A tryptophan on one strand of this target lies along the starting nanobody's CDR3 loop, with a phenylalanine on the neighboring strand and a helix bearing a glutamate close by. The target is a rhodanese-like domain-containing protein from Marinicaulis.

Target sequence: MDIEIADQAKSRVIDLDPEKVSTLLTKNACLLIDVRETGEFEAERIPGAMLLPLSEFDPKSVPFEGRRRIISHCGTGKRSHNAASRSLSTANDDVSHLTGGLRAWKEAGLETISFDPETGKWRQAPYR

Starting nanobody: QVQLQESGGGLVQAGGSLRLSCTVSGRIPKLYIMGWFRQAAGKGREFVAAMFGASGTTYHTDSVKGRFTISKDSAKNTMYLQMNSLKPEDTAVYYCAHIPVTGYTSPDDGYRNWGQGTQVTVSS

Here is the predicted structure of the unmutated complex.
């Protein structure tokens, strides 16, 4: 009984870039959780993201033991890093977040869904 | 599924006011947009105003800004369109519409739940 306790190996927040997250979304291999506030999500969002605002965020409500990789994101990466950090003990594993958030996503030319006030409808377009 | 019912249309003189109501029933999602659209005789349906259900953010097309106000009574699941300073050009059938806000809502999904329409006629 000389085995050291595994708690010396620390779980970490894993930074993922937009292209990796986009690939995982396309393969239905992740659950992308948008931790921004409701109004931000309503105005513009990443296709396939689900809203769970940081203000209401409880790691115990997130299915870390499911088959899909959990990835948090926000506008610039700060709030999503916070959400991922708070989730490490509950996940008992590394937790991923989108580095640079929605800003980096759009800079990479990836699609968002936004409300078009001229037509009253959603539009999906690359950011330029 | 949601069901929508408009009311409050009618005949009014130019410069007058009307308030339209749109009552929502059924399974109402937490995040949604309610919109008002109108269709004048011989024309396509055009956007008038919208409200995001959770945040309360509103948008109005330029031709109605300052004259129309969108609001809601959450206890009654009812959205209102207060129309002031009405002009003959506002004559149309007014429709309310509803769409859930999810990560999967795409531009091509559009508003899928529409009311039956209510006629607004503004005489000169």
């Amino acid at each position: 009984m000389d085995i050291e306790i595994a708690d010396q190996a620390k779980s970490r927040v894993i930074d993922l870039d937009p292209e990796k997250v986009s690939t995982l979304l396309t393969k239905n291999a992740c659950l992308l959780i948008d931790v921004r506030e409701t109004g931000e999500f309503e105005a513009e969002r990443i296709p396939g993201a689900m809203l769970l605002p940081l203000s209401e965020f409880d790691p115990k409500s997130v299915p870390f033991e499911g088959r899909r990789r959990i990835i948090s994101h926000c506008g610039t990466g700060k709030r999503s890093h916070n959400a991922a950090s708070r989730s490490l003990s509950t996940a008992n594993d590394d937790v991923s977040h989108l580095t640079g958030g929605l800003r980096a996503w759009k800079e990479a030319g990836l699609e968002t869904i936004s409300f078009d006030p001229e037509t009253g409808k959603w539009r999906q377009a690359p950011y330029r | 599924q949601v069901q929508l019912q408009e009311s409050g249309g009618g005949l009014v003189q130019a410069g007058g006011s009307l308030r339209l109501s749109c009552t929502v029933s059924g399974r109402i999602p937490k995040l949604y947009i309610m919109g008002w659209f109108r269709q004048a005789a011989g024309k396509g349906r055009e956007f008038v105003a919208a409200m995001f259900g959770a945040s309360g953010t509103t948008y109005h097309t330029d031709s109605v800004k300052g004259r129309f106000t969108i609001s809601k009574d959450s206890a009654k699941n009812t959205m209102y369109l207060q129309m002031n300073s009405l002009k003959p050009e506002d004559t149309a059938v007014y429709y309310c519409a509803h769409i859930p806000v999810t990560g999967y809502t795409s531009p091509d999904d559009g508003y899928r739940n529409w009311g039956q329409g209510t006629q607004v006629t503004v005489s000169s």

Every structure here is modeled, and each verdict on binding is a prediction drawn from those models, not a measurement. Numbering is sequential along each chain, rather than by an antibody scheme. Mutations are always in the nanobody, and each mutant is compared with the parent, the best design so far.

Problem: What does tryptophan in place of Leu31, in CDR1, do?

Solution: It is predicted to weaken binding. Leucine rests against the target's Phe41, whereas the larger ring meets the target's Thr38 and Leu51. The nanobody's Tyr111 also stops packing against target Gly120, so the bulk may shift the fit.

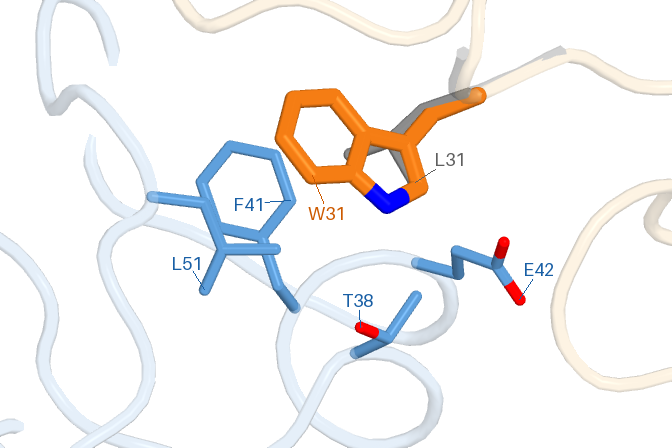
Tryptophan in place of Leu31 near Thr38, Phe41 and Leu51, with the old side chain gray, the new one orange and target residues blue. Here and below, any dashes link polar atoms that lie close in one sampled model; only those that persist from model to model count as bonds in the text.

Problem: How does lysine fare in place of Phe52, in CDR2?

Solution: Computed binding goes down sharply, and no reliable pose emerges. Phenylalanine lies against the target's Glu42 and Phe115. Lysine might pair with the glutamate, but a charge is probably a poor replacement for that hydrophobic surface.

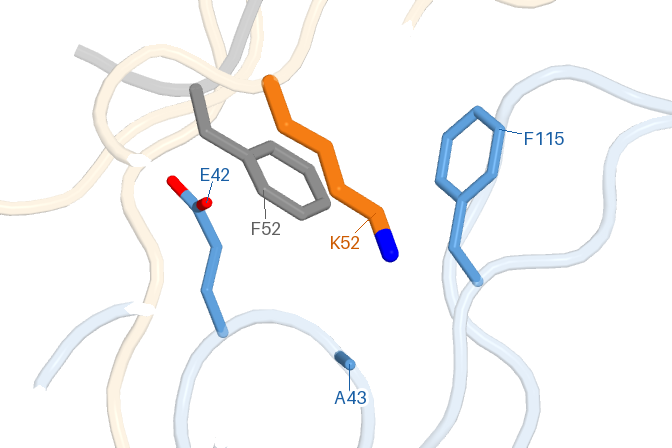
Lysine in place of Phe52, with target Glu42, Ala43 and Phe115.

Problem: What about proline in place of Ile99, in CDR3?

Solution: Predicted binding is reduced. Both residues only graze the target's Trp122, but other contacts rearrange. The nanobody gains contacts with target Glu42, while its Ile33, Phe47 and Val101 lose target Phe115, Pro117 and Trp122, respectively. Proline may reshape the loop's base.

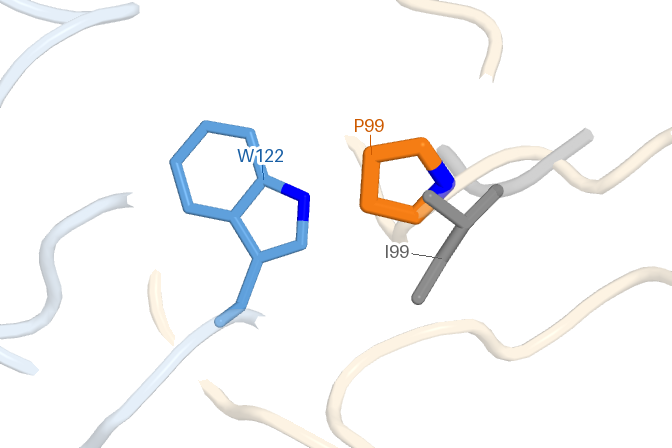
Proline in place of Ile99, with target Trp122.

Problem: And proline in place of Ile33, in CDR1?

Solution: This mutant comes out far behind in the prediction, with no dependable pose. Isoleucine touches both Phe115 and Trp122 of the target. Proline has less reach and no backbone NH, so it may spoil both the packing and the local backbone.

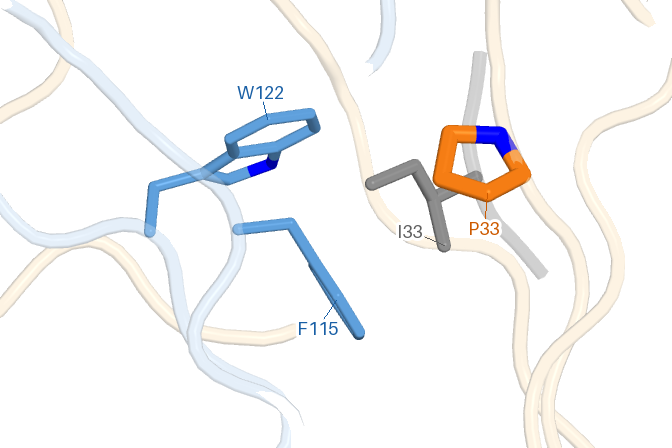
Proline in place of Ile33, with target Phe115 and Trp122.

Problem: What follows from tryptophan in place of Ile33, together with lysine in place of Gly103 in CDR3?

Solution: The pair is predicted to weaken binding. Trp33 keeps the target's Trp122 but loses its Phe115. Lys103 leans on target Gly48 without glycine's backbone-to-backbone hydrogen bond. New CDR2 hydrogen bonds to target Glu42 apparently do not compensate, and either mutation could be responsible.

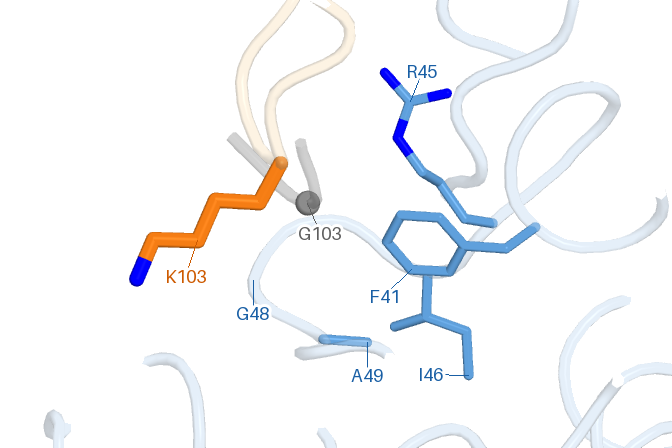
Lysine in place of Gly103, with target Arg45, Ile46, Gly48 and Ala49.

Problem: What happens with glutamine in place of Tyr104, in CDR3?

Solution: Predicted binding is essentially unchanged. Tyrosine sits against the target's Gly48 and glutamine merely brushes it, suggesting that this ring contributes little.

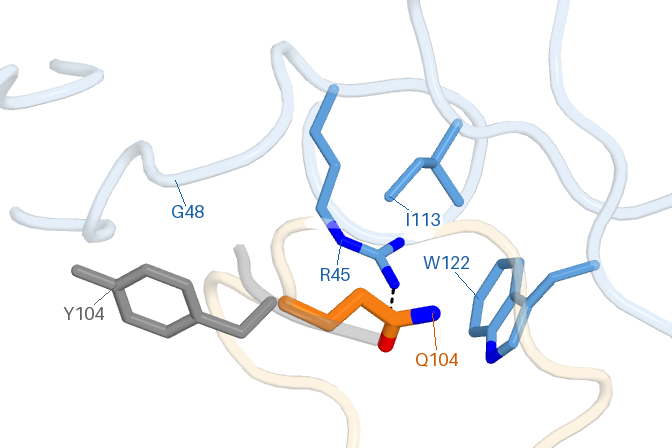
Glutamine in place of Tyr104, with target Arg45, Gly48 and Trp122.

Problem: How does tryptophan do in place of Phe52?

Solution: Computed binding drops steeply, and the model finds no convincing pose. The side chain is still aromatic, but the space by the target's Glu42 and Phe115 may be too tight for a double ring.

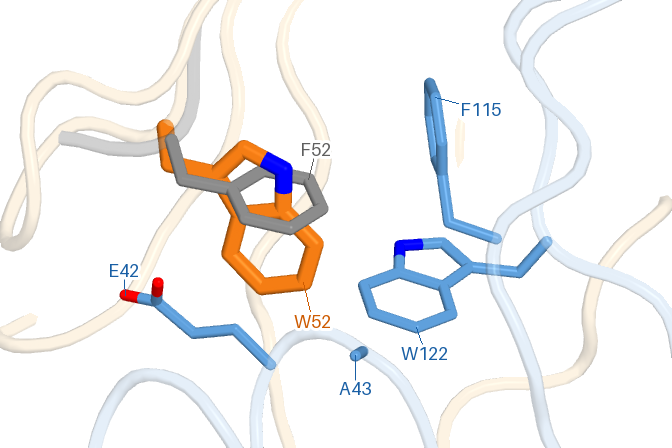
Tryptophan in place of Phe52, with target Glu42, Phe115 and Trp122.

Problem: What is the effect of tyrosine in place of Ala50, in CDR2?

Solution: It is predicted to weaken binding greatly. Alanine touches the target's Phe115, and tyrosine reaches its Pro117 too. However, CDR1 and CDR2 gain contacts on the target helix while the nanobody's Pro107 leaves target Arg123 and Gln124, as though the ring tilts the nanobody.

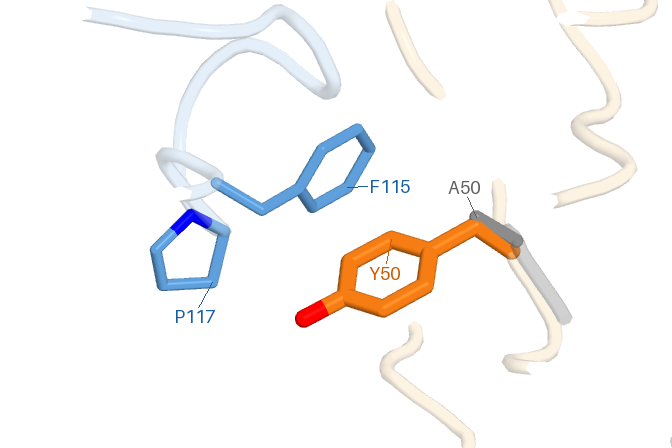
Tyrosine in place of Ala50, with target Phe115 and Pro117.

Problem: What about tyrosine in place of Thr105, in CDR3?

Solution: The prediction is about level. Threonine meets the target's Trp122, and tyrosine also spreads over its Ile113, Arg123 and Gln124. There is room for a ring, but the wider contact brings no clear predicted gain.

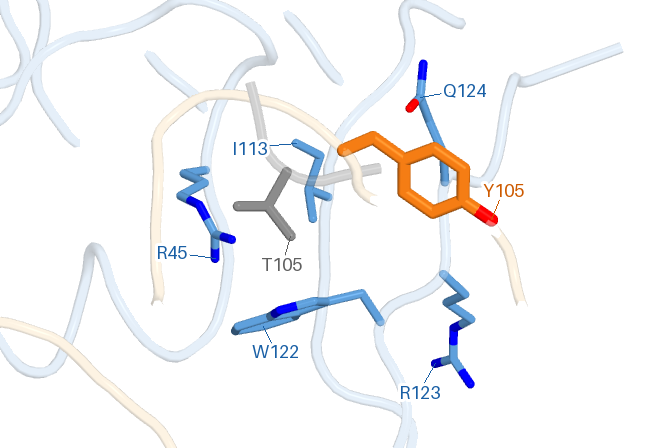
Tyrosine in place of Thr105, with target Ile113, Trp122, Arg123 and Gln124.

Problem: How does CDR2 respond to methionine in place of Phe52 and asparagine in place of Tyr59?

Solution: Computed binding hardly moves. Met52 keeps the target's Glu42 and Phe115, and Asn59 keeps its Phe115 and Pro117, although some contacts elsewhere shift. Flexible, hydrophobic and close to phenylalanine in size, methionine plausibly fills the same space.

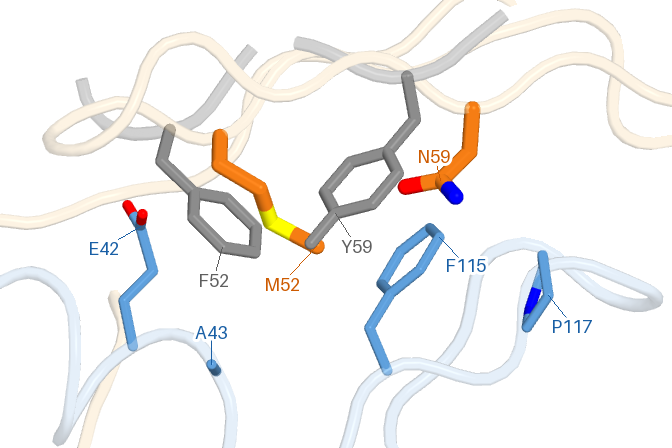
Methionine in place of Phe52 and asparagine in place of Tyr59, with target Glu42, Phe115 and Pro117.

Problem: What does proline do in place of Gly53, in CDR2?

Solution: Predicted binding is improved, and this mutant becomes the parent. Neither residue has a lasting contact with the target, so contacts do not explain the gain. Proline may steady the loop beside the nanobody's Phe52.

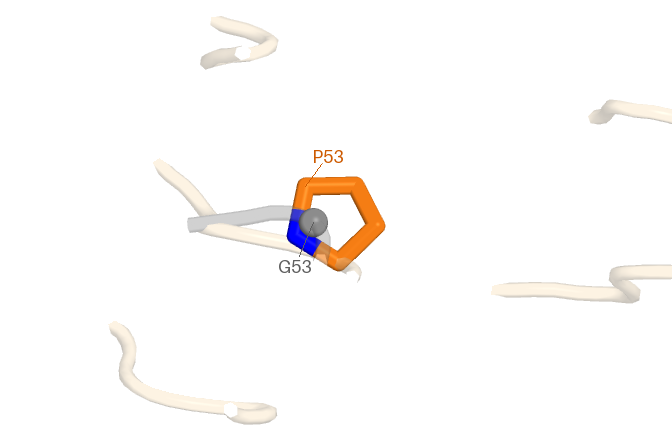
Proline in place of Gly53, with no target residue near enough to draw.

Problem: What comes of isoleucine in place of Ala50, plus serine in place of Pro107 in CDR3?

Solution: The mutant comes out behind in the prediction. Ile50 presses on the target's Phe115, which alanine only skims in this parent, but the nanobody's Ile33 loses that ring. Ser107 gives up proline's contacts with target Trp122, Arg123 and Gln124. Either change could account for the decline.

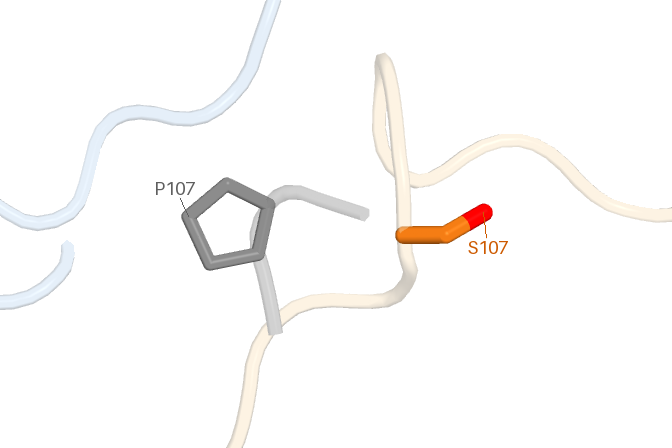
Serine in place of Pro107, with the old binder laid onto the new pose and no target residue near enough to draw.

Problem: How about leucine in place of Ile33?

Solution: It is predicted to strengthen binding, and Leu33 joins Pro53 in the parent. Both isomers touch the target's Phe115 and Trp122. Leucine branches farther from the backbone, which may fit the two rings more snugly.

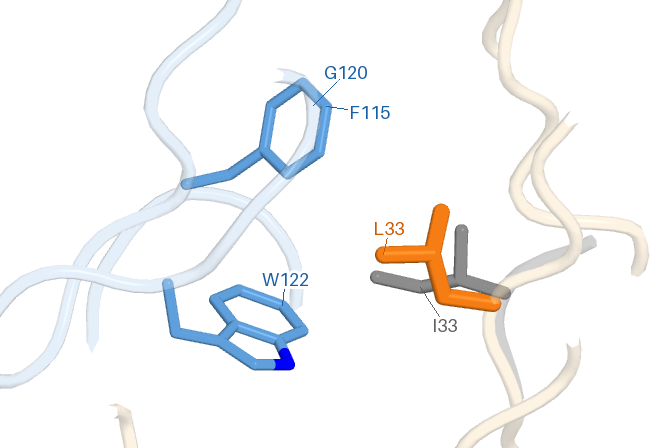
Leucine in place of Ile33, with target Phe115, Gly120 and Trp122.

Problem: What does aspartate in place of Phe52 do?

Solution: Computed binding falls a long way, leaving no trustworthy pose. In this parent, phenylalanine contacts the target's Glu42, Phe115 and Trp122. Aspartate probably leaves the rings poorly covered while setting a negative charge beside the glutamate.

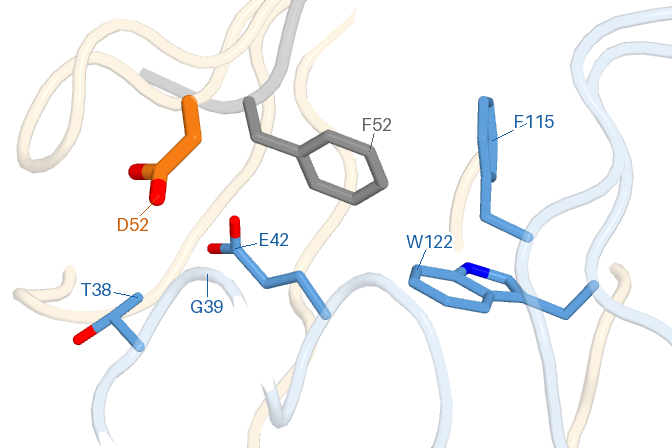
Aspartate in place of Phe52, with target Glu42, Phe115 and Trp122.

Problem: What happens with isoleucine in place of Leu31 and glutamine in place of Ile99?

Solution: Computed binding goes up, and both mutations carry forward. Position 31 moves from the target's Phe41 to its Thr38 and Glu42. Gln99 hydrogen-bonds to target Trp122, which isoleucine only grazed, while the nanobody's Val101 loses target Phe41 and Glu42. An amide suits tryptophan's ring NH, but neither mutation is tested alone, so the credit cannot be divided.

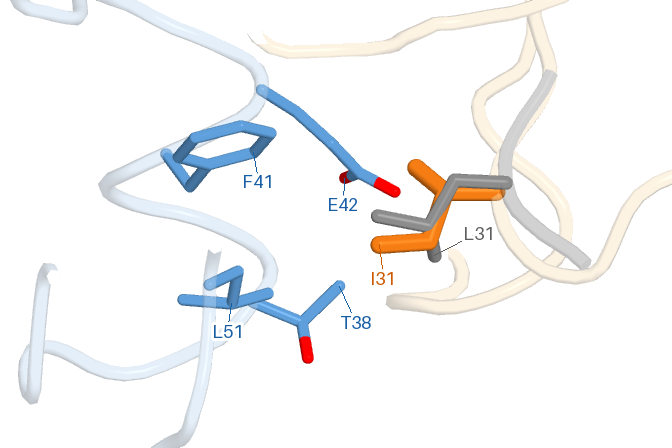
Isoleucine in place of Leu31, with target Thr38, Phe41 and Glu42.

Problem: What about asparagine in place of Thr102, in CDR3?

Solution: Predicted binding stays much the same. Both residues make a backbone hydrogen bond to the target's Arg45, which is probably why the side chain matters little.

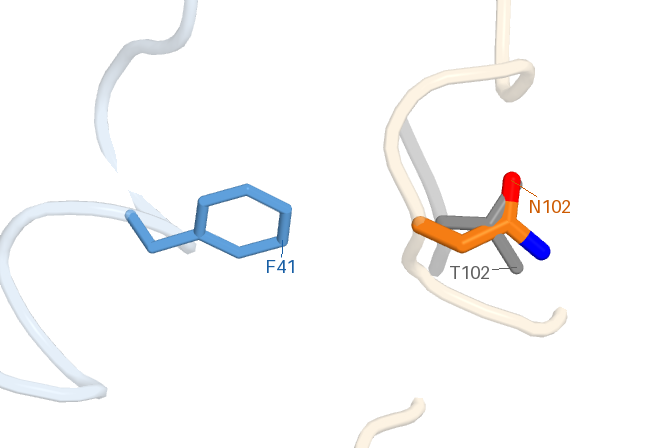
Asparagine in place of Thr102, with target Phe41.

Problem: How do asparagine in place of Ala54 and leucine in place of Tyr59 fare in CDR2?

Solution: Predicted binding is much reduced. Position 54 stays at the fringe of the target's Thr38 and Glu42. Leu59 keeps target Phe115 but loses Pro117, and the nanobody's Phe52 slips off target Phe115. Those losses may matter, since the mutant with Asn59 keeps both contacts, but the two mutations are not separated.

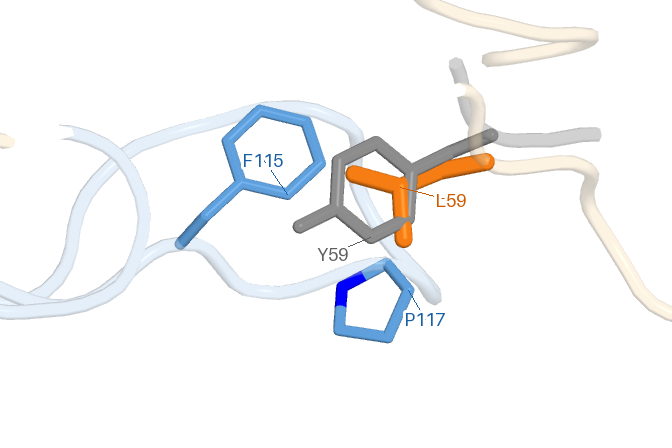
Leucine in place of Tyr59, with target Phe115 and Pro117.

The best design carries Ile31, Leu33, Pro53 and Gln99. It comes out far ahead of the start in the prediction, with a confidently modeled interface.

Final nanobody: QVQLQESGGGLVQAGGSLRLSCTVSGRIPKIYLMGWFRQAAGKGREFVAAMFPASGTTYHTDSVKGRFTISKDSAKNTMYLQMNSLKPEDTAVYYCAHQPVTGYTSPDDGYRNWGQGTQVTVSS

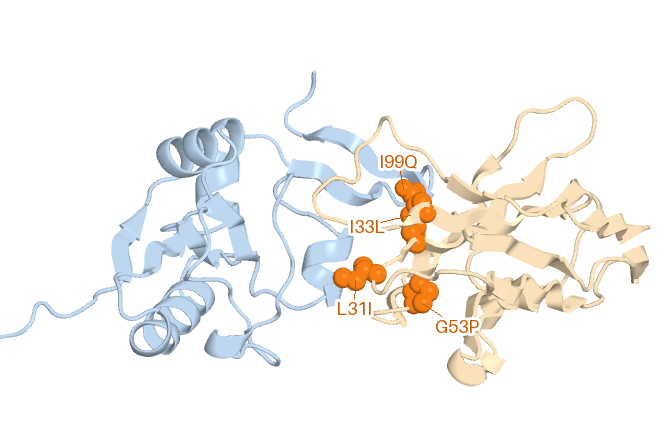
The final complex, with the target pale blue, the nanobody pale orange and the side chains that differ from the start as orange spheres.

The predictions favor closely fitted hydrophobic cover for the target's Phe115 and Trp122: leucine at nanobody position 33, phenylalanine (or perhaps methionine) at 52, and a small residue at 50. Around that core, the nanobody's Phe47 and Tyr59 cover target Pro117, its Pro107 lies along target Trp122 to Gln124, and its Ser55 and Tyr111 hydrogen-bond to target Glu42 and Gly120, respectively. CDR3 makes backbone hydrogen bonds to target Arg45 and Gly48, the latter through Gly103.

The models also favor proline at nanobody position 53, and Ile31 against the helix combined with Gln99 as a polar partner for target Trp122. Positions 102, 104 and 105 tolerate the substitutions tried. The predictions argue against charge or tryptophan at 52, proline at 33 or 99, and large rings at 31 or 50.